Side-chain swaps in a minibinder against a Corynebacterium transposase

The target was a transposase for an insertion sequence element from Corynebacterium, possibly a single domain of it: MLSIGLGQYRTVPEVLYYRQNQYSVLLKGIGPDRDLADEPGPLPAHWPARRLEKALCEIRGVSKVTATKLIARKRPRLFPIFDRVVKSRLAPDTVFLDTVHAELSTNETLRTRINEVRNGAELPNSISALRILDVVSWMEGQHPEWRTYTAPTADRNFMTQ

The starting design was an 81-residue minibinder: EEEEEEDADEFDEDDEEDFARFAESSEDLIKILKVALKALKRRIKLQSGGGKKKLTEDDEKYLRIFNLFRSLALLIEKLEQ

The predicted pose of the binder on its target:
Amino acid sequence: MLSIGLGQYRTVPEVLYYRQNQYSVLLKGIGPDRDLADEPGPLPAHWPARRLEKALCEIRGVSKVTATKLIARKRPRLFPIFDRVVKSRLAPDTVFLDTVHAELSTNETLRTRINEVRNGAELPNSISALRILDVVSWMEGQHPEWRTYTAPTADRNFMTQ
Amino acid sequence: EEEEEEDADEFDEDDEEDFARFAESSEDLIKILKVALKALKRRIKLQSGGGKKKLTEDDEKYLRIFNLFRSLALLIEKLEQ
Repeated sequence: MLSIGLGQYRTVPEVLYYRQNQYSVLLKGIGPDRDLADEPGPLPAHWPARRLEKALCEIRGVSKVTATKLIARKRPRLFPIFDRVVKSRLAPDTVFLDTVHAELSTNETLRTRINEVRNGAELPNSISALRILDVVSWMEGQHPEWRTYTAPTADRNFMTQ
Repeated sequence: EEEEEEDADEFDEDDEEDFARFAESSEDLIKILKVALKALKRRIKLQSGGGKKKLTEDDEKYLRIFNLFRSLALLIEKLEQ
């Protein structure tokens, strides 16, 4: 306990430690890790994961990016990481969590394409649909050469479908 | 109303650079994508060089994997529209 003589401020790790019972209760309220794609929608306004995110963001120095990373560490299949590149690709003008959930849970074409990627790249089920979606979005945003590649004609017909 | 609650909160440099390290399953997936990108770069270089057209079996595998990922990325681009 190093902050007793410092007065008002605590570091982020210290605040997390002092409030750990509050966050543990909220985290238990979320329930077990599970696929966001399978969550019935729309997500309620008081969905426990939203409440945990809001509570974490009340810590001075904890951004939405940091808060969502913390939640996704504990619920990696359920909770999307708020990342600038991923946000700009998936939900530029809309609420990130709700947009990602709606697309994963209701867009049959997207779900089918994610499964095709999983099977073709031999990805294990430990990698969720959410993770495939946000990693591909992040990688494409980081690597503009994806846009300049011209596939052979046979592959091109498959890729454009 | 919360409909206008937008995620324009503070982005700092560390948050953006840590995405890959934060999810361990993402790290494995990113490694596969990076290998696929290397295979793509070798294919492009061979095409521009006009030399041998021989890629390794692993390069061909990873090019097919890249094309699958690209097909998903193109679908994601259509969602933005």

All structures and binding effects described here are computed estimates, which only experiments could confirm.

1. The first round combined Glu24→Leu, Phe69→Ala and Glu77→Arg, and predicted affinity fell. In the binder's fourth helix, Phe69 had rested against the target's Val117, Ala121, Val136 and Trp146, while Glu77 lay near the like-charged target residue Glu140. Glu24, in a loop, had no lasting contact. The variant could not be placed reliably. Losing the aromatic ring may have outweighed any relief of charge repulsion, although the swaps were not tested separately.

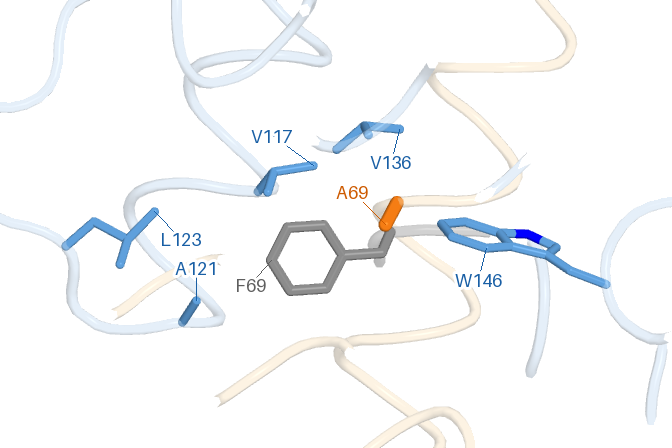
Phe69→Ala beside target Val117, Ala121, Val136 and Trp146, with the old side chain in gray, the new one in orange and target residues in blue. Each close-up shows one of several predicted models, with close polar atoms joined by dashes; the text counts only contacts that most of the models share.

2. With Phe11→Tyr, Leu74→Trp and Glu80→Leu, predicted affinity stayed about level, and the starting design remained the running best. The binder shifted, and loop residue 11 gave up its contacts with the target's Val65, Phe82 and Arg84. Position 74, in the fourth helix, had no persistent partner before or after. Near the binder's C terminus, Leu80 exchanged a salt bridge to target Arg89 for nonpolar contact with target Leu90, so gains and losses may have cancelled.

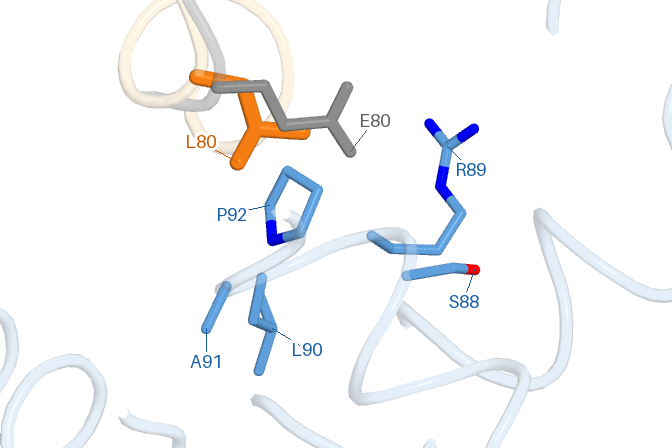
Glu80→Leu near target Arg89 and Leu90.

3. The single swap Asp18→Glu was expected to reduce affinity. Asp18, in the binder's second helix, had only grazed the target's Lys69. Glutamate kept the charge and added a methylene group, yet no dependable binding mode emerged. So faint an original contact did not explain the result.

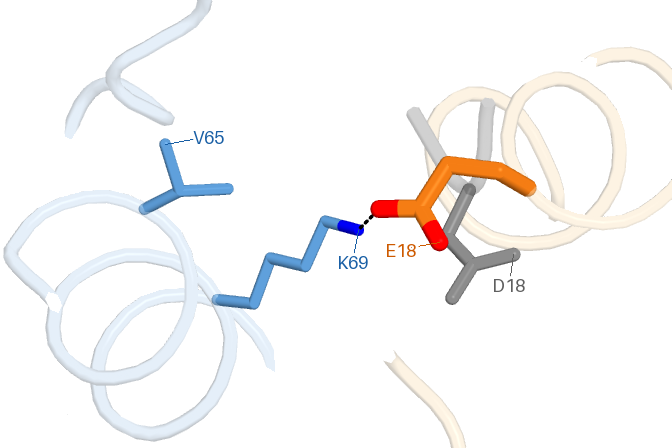
Asp18→Glu near target Val65 and Lys69.

4. Phe11→Leu, Leu29→Ile and Glu77→Asp together lowered predicted affinity. Leu29, in the binder's third helix, had occupied a hydrophobic patch formed by the target's Leu123, Ile127, Ile132 and Val135. Isoleucine branches closer to the backbone and may have fitted it less well. However, the binder also lost the ring at position 11 and kept a negative charge near target Glu140, and the complex was too uncertain to separate these effects.

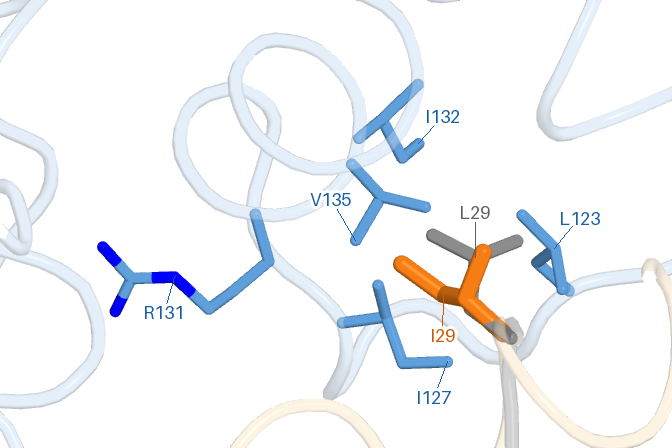
Leu29→Ile among target Leu123, Ile127, Ile132 and Val135.

5. After Glu3→Lys, Phe19→Leu and Leu29→Phe, predicted affinity fell, and the binder's placement was unresolved. Glu3, in the first helix, had merely brushed the target's Val95. Phe19, in the second, had lain across the target's Ile81, Asp83, Val86, Asp134, Val135 and Trp138. Leucine might have covered that surface poorly, or phenylalanine might have crowded the patch around binder position 29.

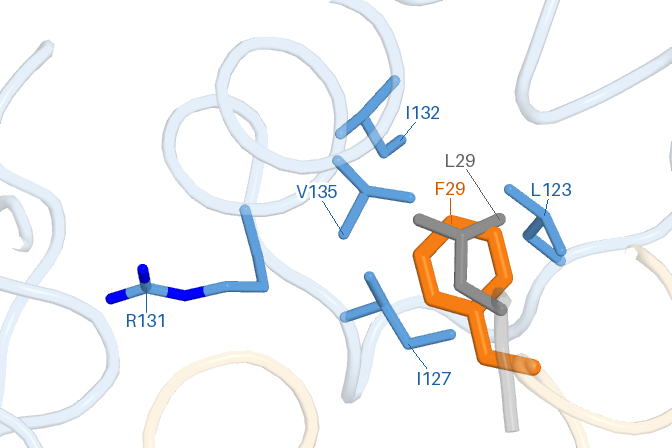
Leu29→Phe beside target Leu123, Ile127, Ile132 and Val135.

6. The combination of Asp7→Ala, Phe11→Ile and Leu29→Val was expected to reduce affinity. Asp7, in the binder's first helix, had made only glancing contact with the target's Lys87. The other swaps shrank hydrophobic side chains facing the target's Phe82 and Ile132 regions, respectively. Poorer filling was a plausible cause, but no trustworthy complex was available to show it.

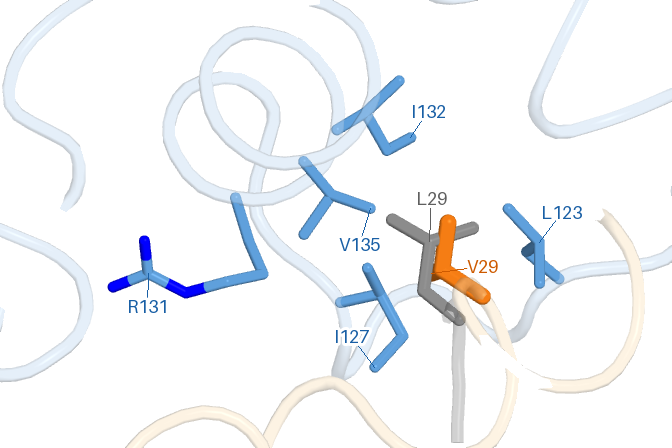
Leu29→Val facing target Leu123, Ile127, Ile132 and Val135.

7. Asp7→Glu, Leu29→Val and Leu40→Pro brought a steep fall in predicted affinity. Leu40, in the binder's third helix, had touched the target's Tyr149. Proline lacks a backbone amide hydrogen and tends to kink helices, so it may have compounded the effect of a smaller side chain at position 29. The swap at the peripheral position 7 conserved charge. No reliable arrangement of the two proteins was found.

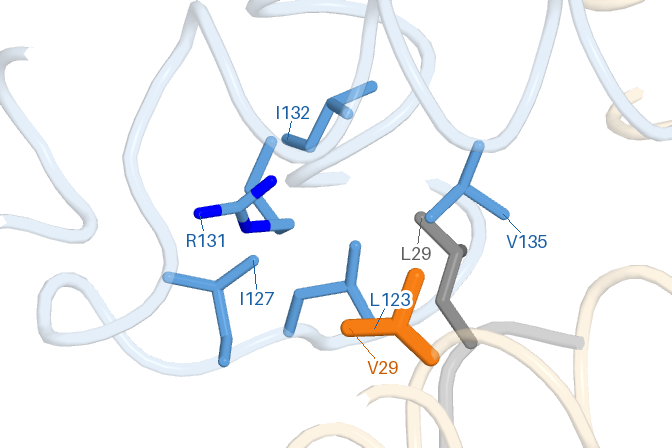
Leu29→Val with target Leu123, Ile127, Arg131, Ile132 and Val135.

8. When Ile30→Glu was made alone, predicted affinity fell. From the binder's third helix, Ile30 had nestled against the target's Val135, Trp138 and Met139. The variant's position was uncertain, but a carboxylate on this nonpolar surface would probably have shed water without gaining a compensating partner.

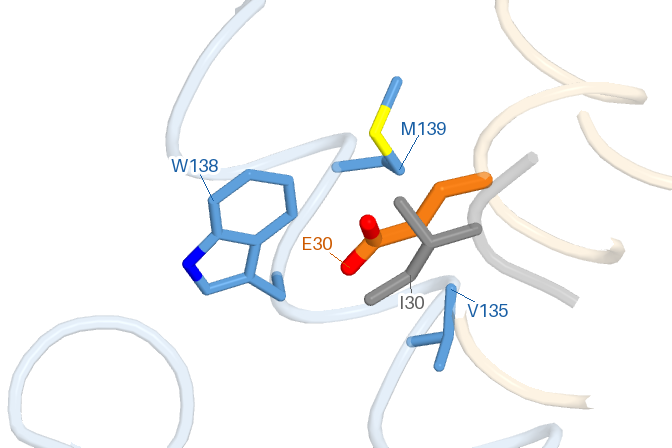
Ile30→Glu beside target Val135, Trp138 and Met139.

9. Leu40→Asn, also made alone, was expected to enhance affinity greatly, and the variant became the running best. Where leucine had leaned on the target's Tyr149, asparagine lay against the target's Trp146 and formed a hydrogen bond with it. In the binder's fourth helix, Ser71 gained a hydrogen bond to target Arg113, Ile76 reached target Val136, and Glu77 met target Arg147. Binder Ile30 lost touch with target Val135. A small amide, able to donate and accept hydrogen bonds, apparently suited this site and helped the neighboring helix settle.

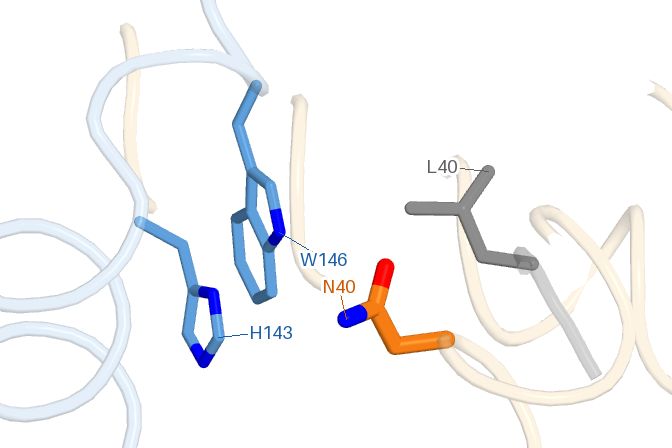
Leu40→Asn near target His143 and Trp146, with the old binder superimposed on the new pose.

10. Glu1→Gln, Leu68→Ala and Glu77→Gln left predicted affinity essentially unchanged and were not kept. The binder's first residue had no stable partner in either form. In the fourth helix, Leu68 had touched the target's Glu116, Val117 and Gly120, whereas alanine retained only Val117. Gln77 removed the repulsion with target Glu140 but also the salt bridge to target Arg147, possibly an even trade. As the binder moved, its Ile76 gained target Ser137 and its Leu79 lost target Glu103.

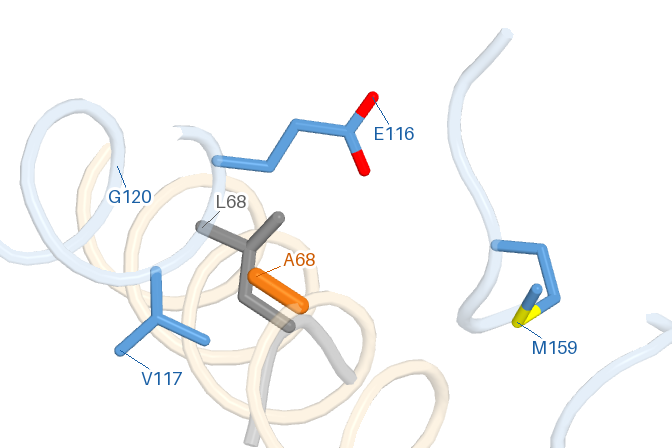
Leu68→Ala near target Glu116, Val117 and Gly120.

11. For Glu1→Asp, Ala8→Gly and Leu68→Ile, predicted affinity held roughly steady, so the running best stood. Binder positions 1 and 8 had no sustained contact with the target before or after. Ile68 kept the target's Glu116 and Val117 but not Gly120, and binder Leu63 parted from target Phe158. Together with the preceding round, this suggested that position 68 tolerated different aliphatic shapes.

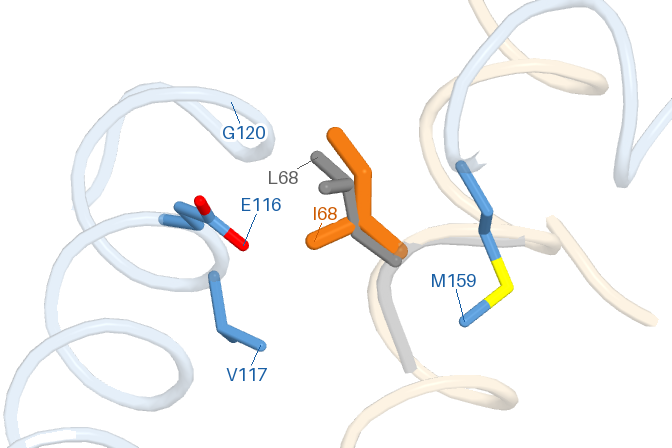
Leu68→Ile near target Glu116, Val117 and Gly120.

12. With Leu68→Ala, Leu75→Val and Leu79→Glu, predicted affinity rose, and all three swaps passed into the running best. Ala68 still touched the target's Glu116 and Val117. Val75, also in the fourth helix, kept target Leu110 but released Thr109 and Arg113. In the binder's terminal loop, Leu79 had lain against target Glu103, whereas Glu79 formed a salt bridge with target Arg147.

The binder also repositioned. Its Asn40 hydrogen-bonded to the backbone of target Thr148, its Ile44 met the same residue, and its Ile32 reached target Ala121, although binder Ser71 lost its hydrogen bond to target Arg113. The new charge pair and smaller side chains may have favored this seating, but no swap could be credited alone.

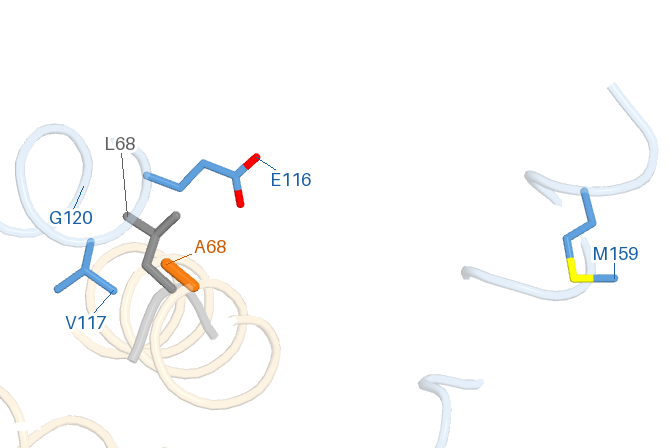
Leu68→Ala with target Glu116, Val117, Gly120 and Met159.

13. Asp18→Tyr was expected to reduce affinity. In the running best, binder Asp18 had formed a salt bridge with the target's Lys69, whereas the neutral, bulky tyrosine only skimmed the target's Arg73. The binder was displaced: its Phe11 left target Arg84 and touched Leu70, and its Phe19 lost target Asp83 and Asp134. Because glutamate had also fared worse here, aspartate's short reach may have mattered along with its charge.

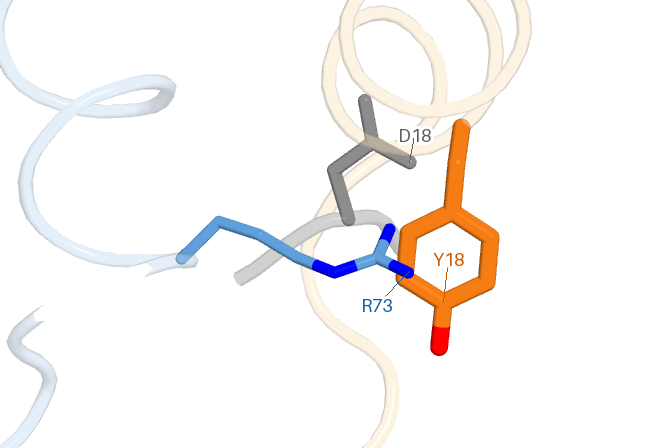
Asp18→Tyr near target Arg73, with the old binder superimposed on the new pose.

14. Leu72→Tyr sent predicted affinity sharply down. From the binder's fourth helix, Leu72 had fitted among the target's Arg113, Ile114, Val117 and Val136. The variant had no well-defined place on the target. This largely hydrophobic pocket probably could not accommodate a longer, rigid ring ending in a hydroxyl group.

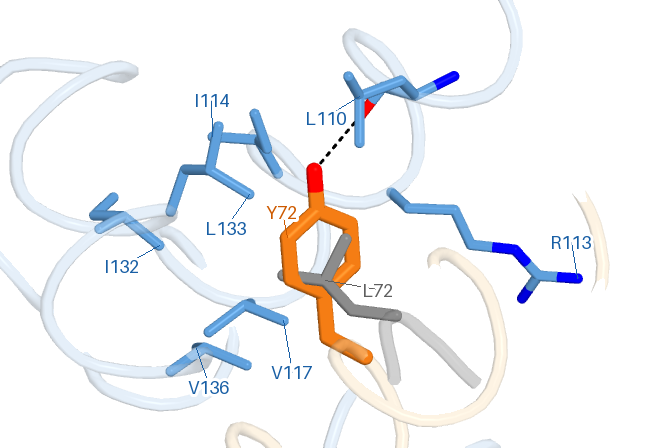
Leu72→Tyr among target Arg113, Ile114, Val117 and Val136.

15. Together, Glu16→Arg, Leu29→Ala and Glu79→Ser were expected to reduce affinity severely. Glu16, in the binder's second helix, had rested on the target's Trp138, and arginine reversed its charge. Alanine removed most of the side chain that had met target Leu123, Ile132 and Val135, while serine could not sustain a salt bridge with target Arg147. Any of these could have contributed, and the modelled complex was too unreliable to distinguish them.

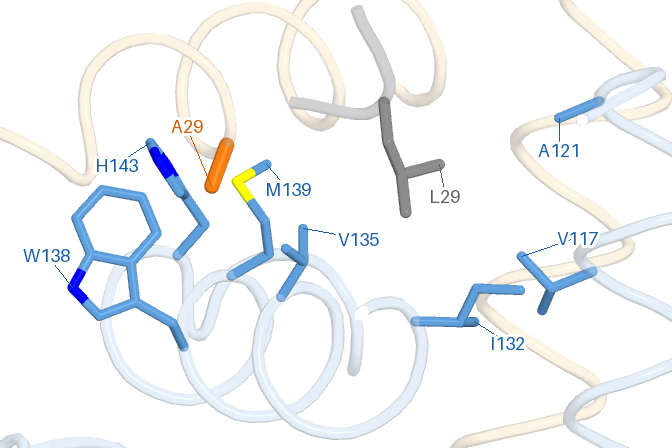
Leu29→Ala near target Ala121, Ile132 and Val135, with the variant superimposed on the earlier design's pose.

16. Following Asp7→Glu, Ile30→Leu and Leu33→Met, predicted affinity fell a long way. Binder position 7 lost a faint contact with the target's Phe82. In the third helix, both replaced residues had touched target Met139, and now Leu30 also reached target Val135 and Trp138, and Met33 target Val136 and Trp146. The binder moved, however, breaking the hydrogen bond from its Asn40 to target Thr148 and separating its Arg43 from target Tyr149 and its Phe11 from target Arg84. Broader local packing seemed to have come at the expense of the overall fit.

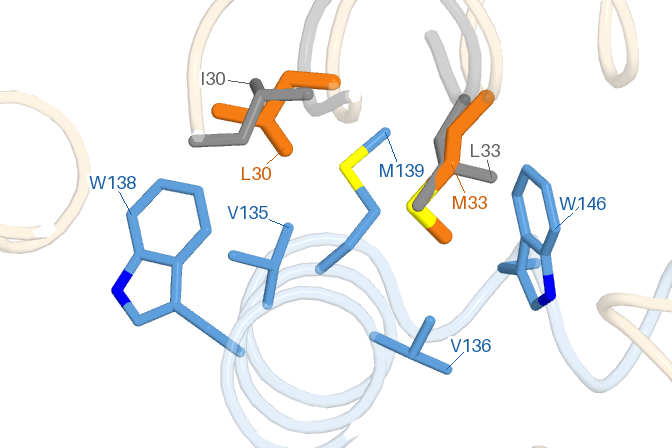
Ile30→Leu and Leu33→Met beside target Val135, Val136, Trp138, Met139 and Trp146.

17. Phe66→Asn caused a large drop in predicted affinity. Phe66, in the binder's fourth helix, had lain against the target's Trp146 and Tyr149, whereas asparagine scarcely reached Trp146. In the altered arrangement, binder Asn40 and Ile44 lost target Thr148, and binder Ile32 lost target Ala121. A new salt bridge from binder Glu80 to target Arg89 did not compensate. The aromatic cluster probably held this part of the binder in register.

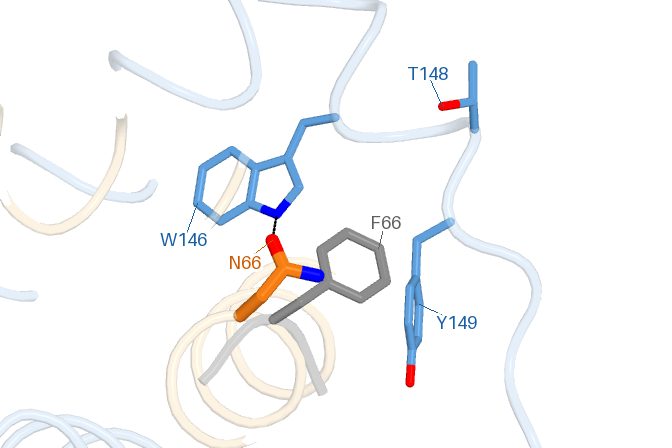
Phe66→Asn beside target Trp146, Thr148 and Tyr149.

18. Glu79→Trp was expected to reduce affinity. Tryptophan gave up the salt bridge to the target's Arg147, instead touching the target's Leu90, Thr99, Glu103 and Leu110 and hydrogen-bonding to the Leu90 backbone. As the binder reoriented, its third helix made new contacts with target Ile127 and Arg131, but its Leu29 lost target Leu123 and Ile132, and its Phe22 lost target Arg73. The large ring may have found its own niche by drawing the binder away from more valuable contacts.

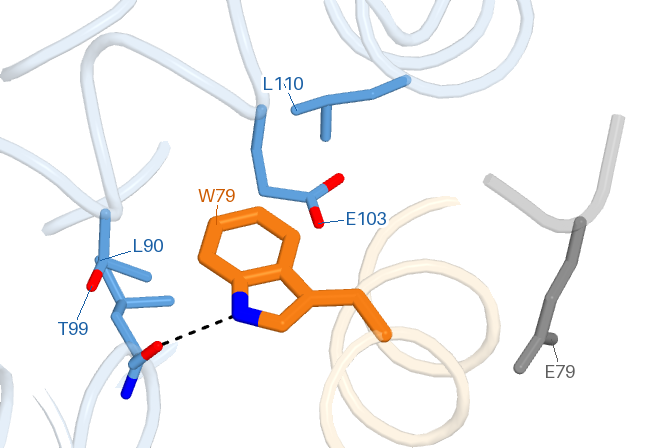
Glu79→Trp among target Leu90, Thr99, Glu103 and Leu110, with the old binder superimposed on the new pose.

The best design overall came from round 12 and carried Leu40→Asn, Leu68→Ala, Leu75→Val and Leu79→Glu. Its interface was modelled with confidence, and its predicted affinity was far above that of the starting design. Its sequence was: EEEEEEDADEFDEDDEEDFARFAESSEDLIKILKVALKANKRRIKLQSGGGKKKLTEDDEKYLRIFNAFRSLALVIEKEEQ

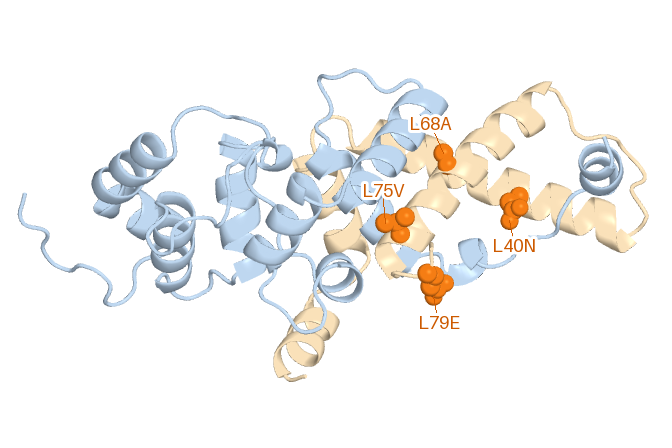
The whole final complex, with the target in pale blue, the binder in pale orange and the side chains that differ from the start as orange spheres.

Against this target, the predictions favored a hydrophobic core with well-placed polar contacts around it. Single swaps supported phenylalanine at binder position 66 against target Trp146 and Tyr149, leucine at 72 beside target Ile114 and Val117, and nonpolar isoleucine at 30 against target Met139. Binder Phe19, Leu29 and Phe69 also sat in the core. Every variant replacing them fared worse, though always with other swaps present.

Among polar residues, the predictions favored asparagine at binder position 40 near target Trp146 and Thr148, aspartate at 18 facing target Lys69, and glutamate at 79 facing target Arg147. Position 68 accepted several aliphatic side chains, and valine sufficed at 75. The changes to avoid were charge on the nonpolar patch, extra bulk in the Leu72 pocket, loss of the Phe66 ring and, probably, proline within the third helix. Added local contacts were not expected to enhance affinity when they pulled the binder off these anchors.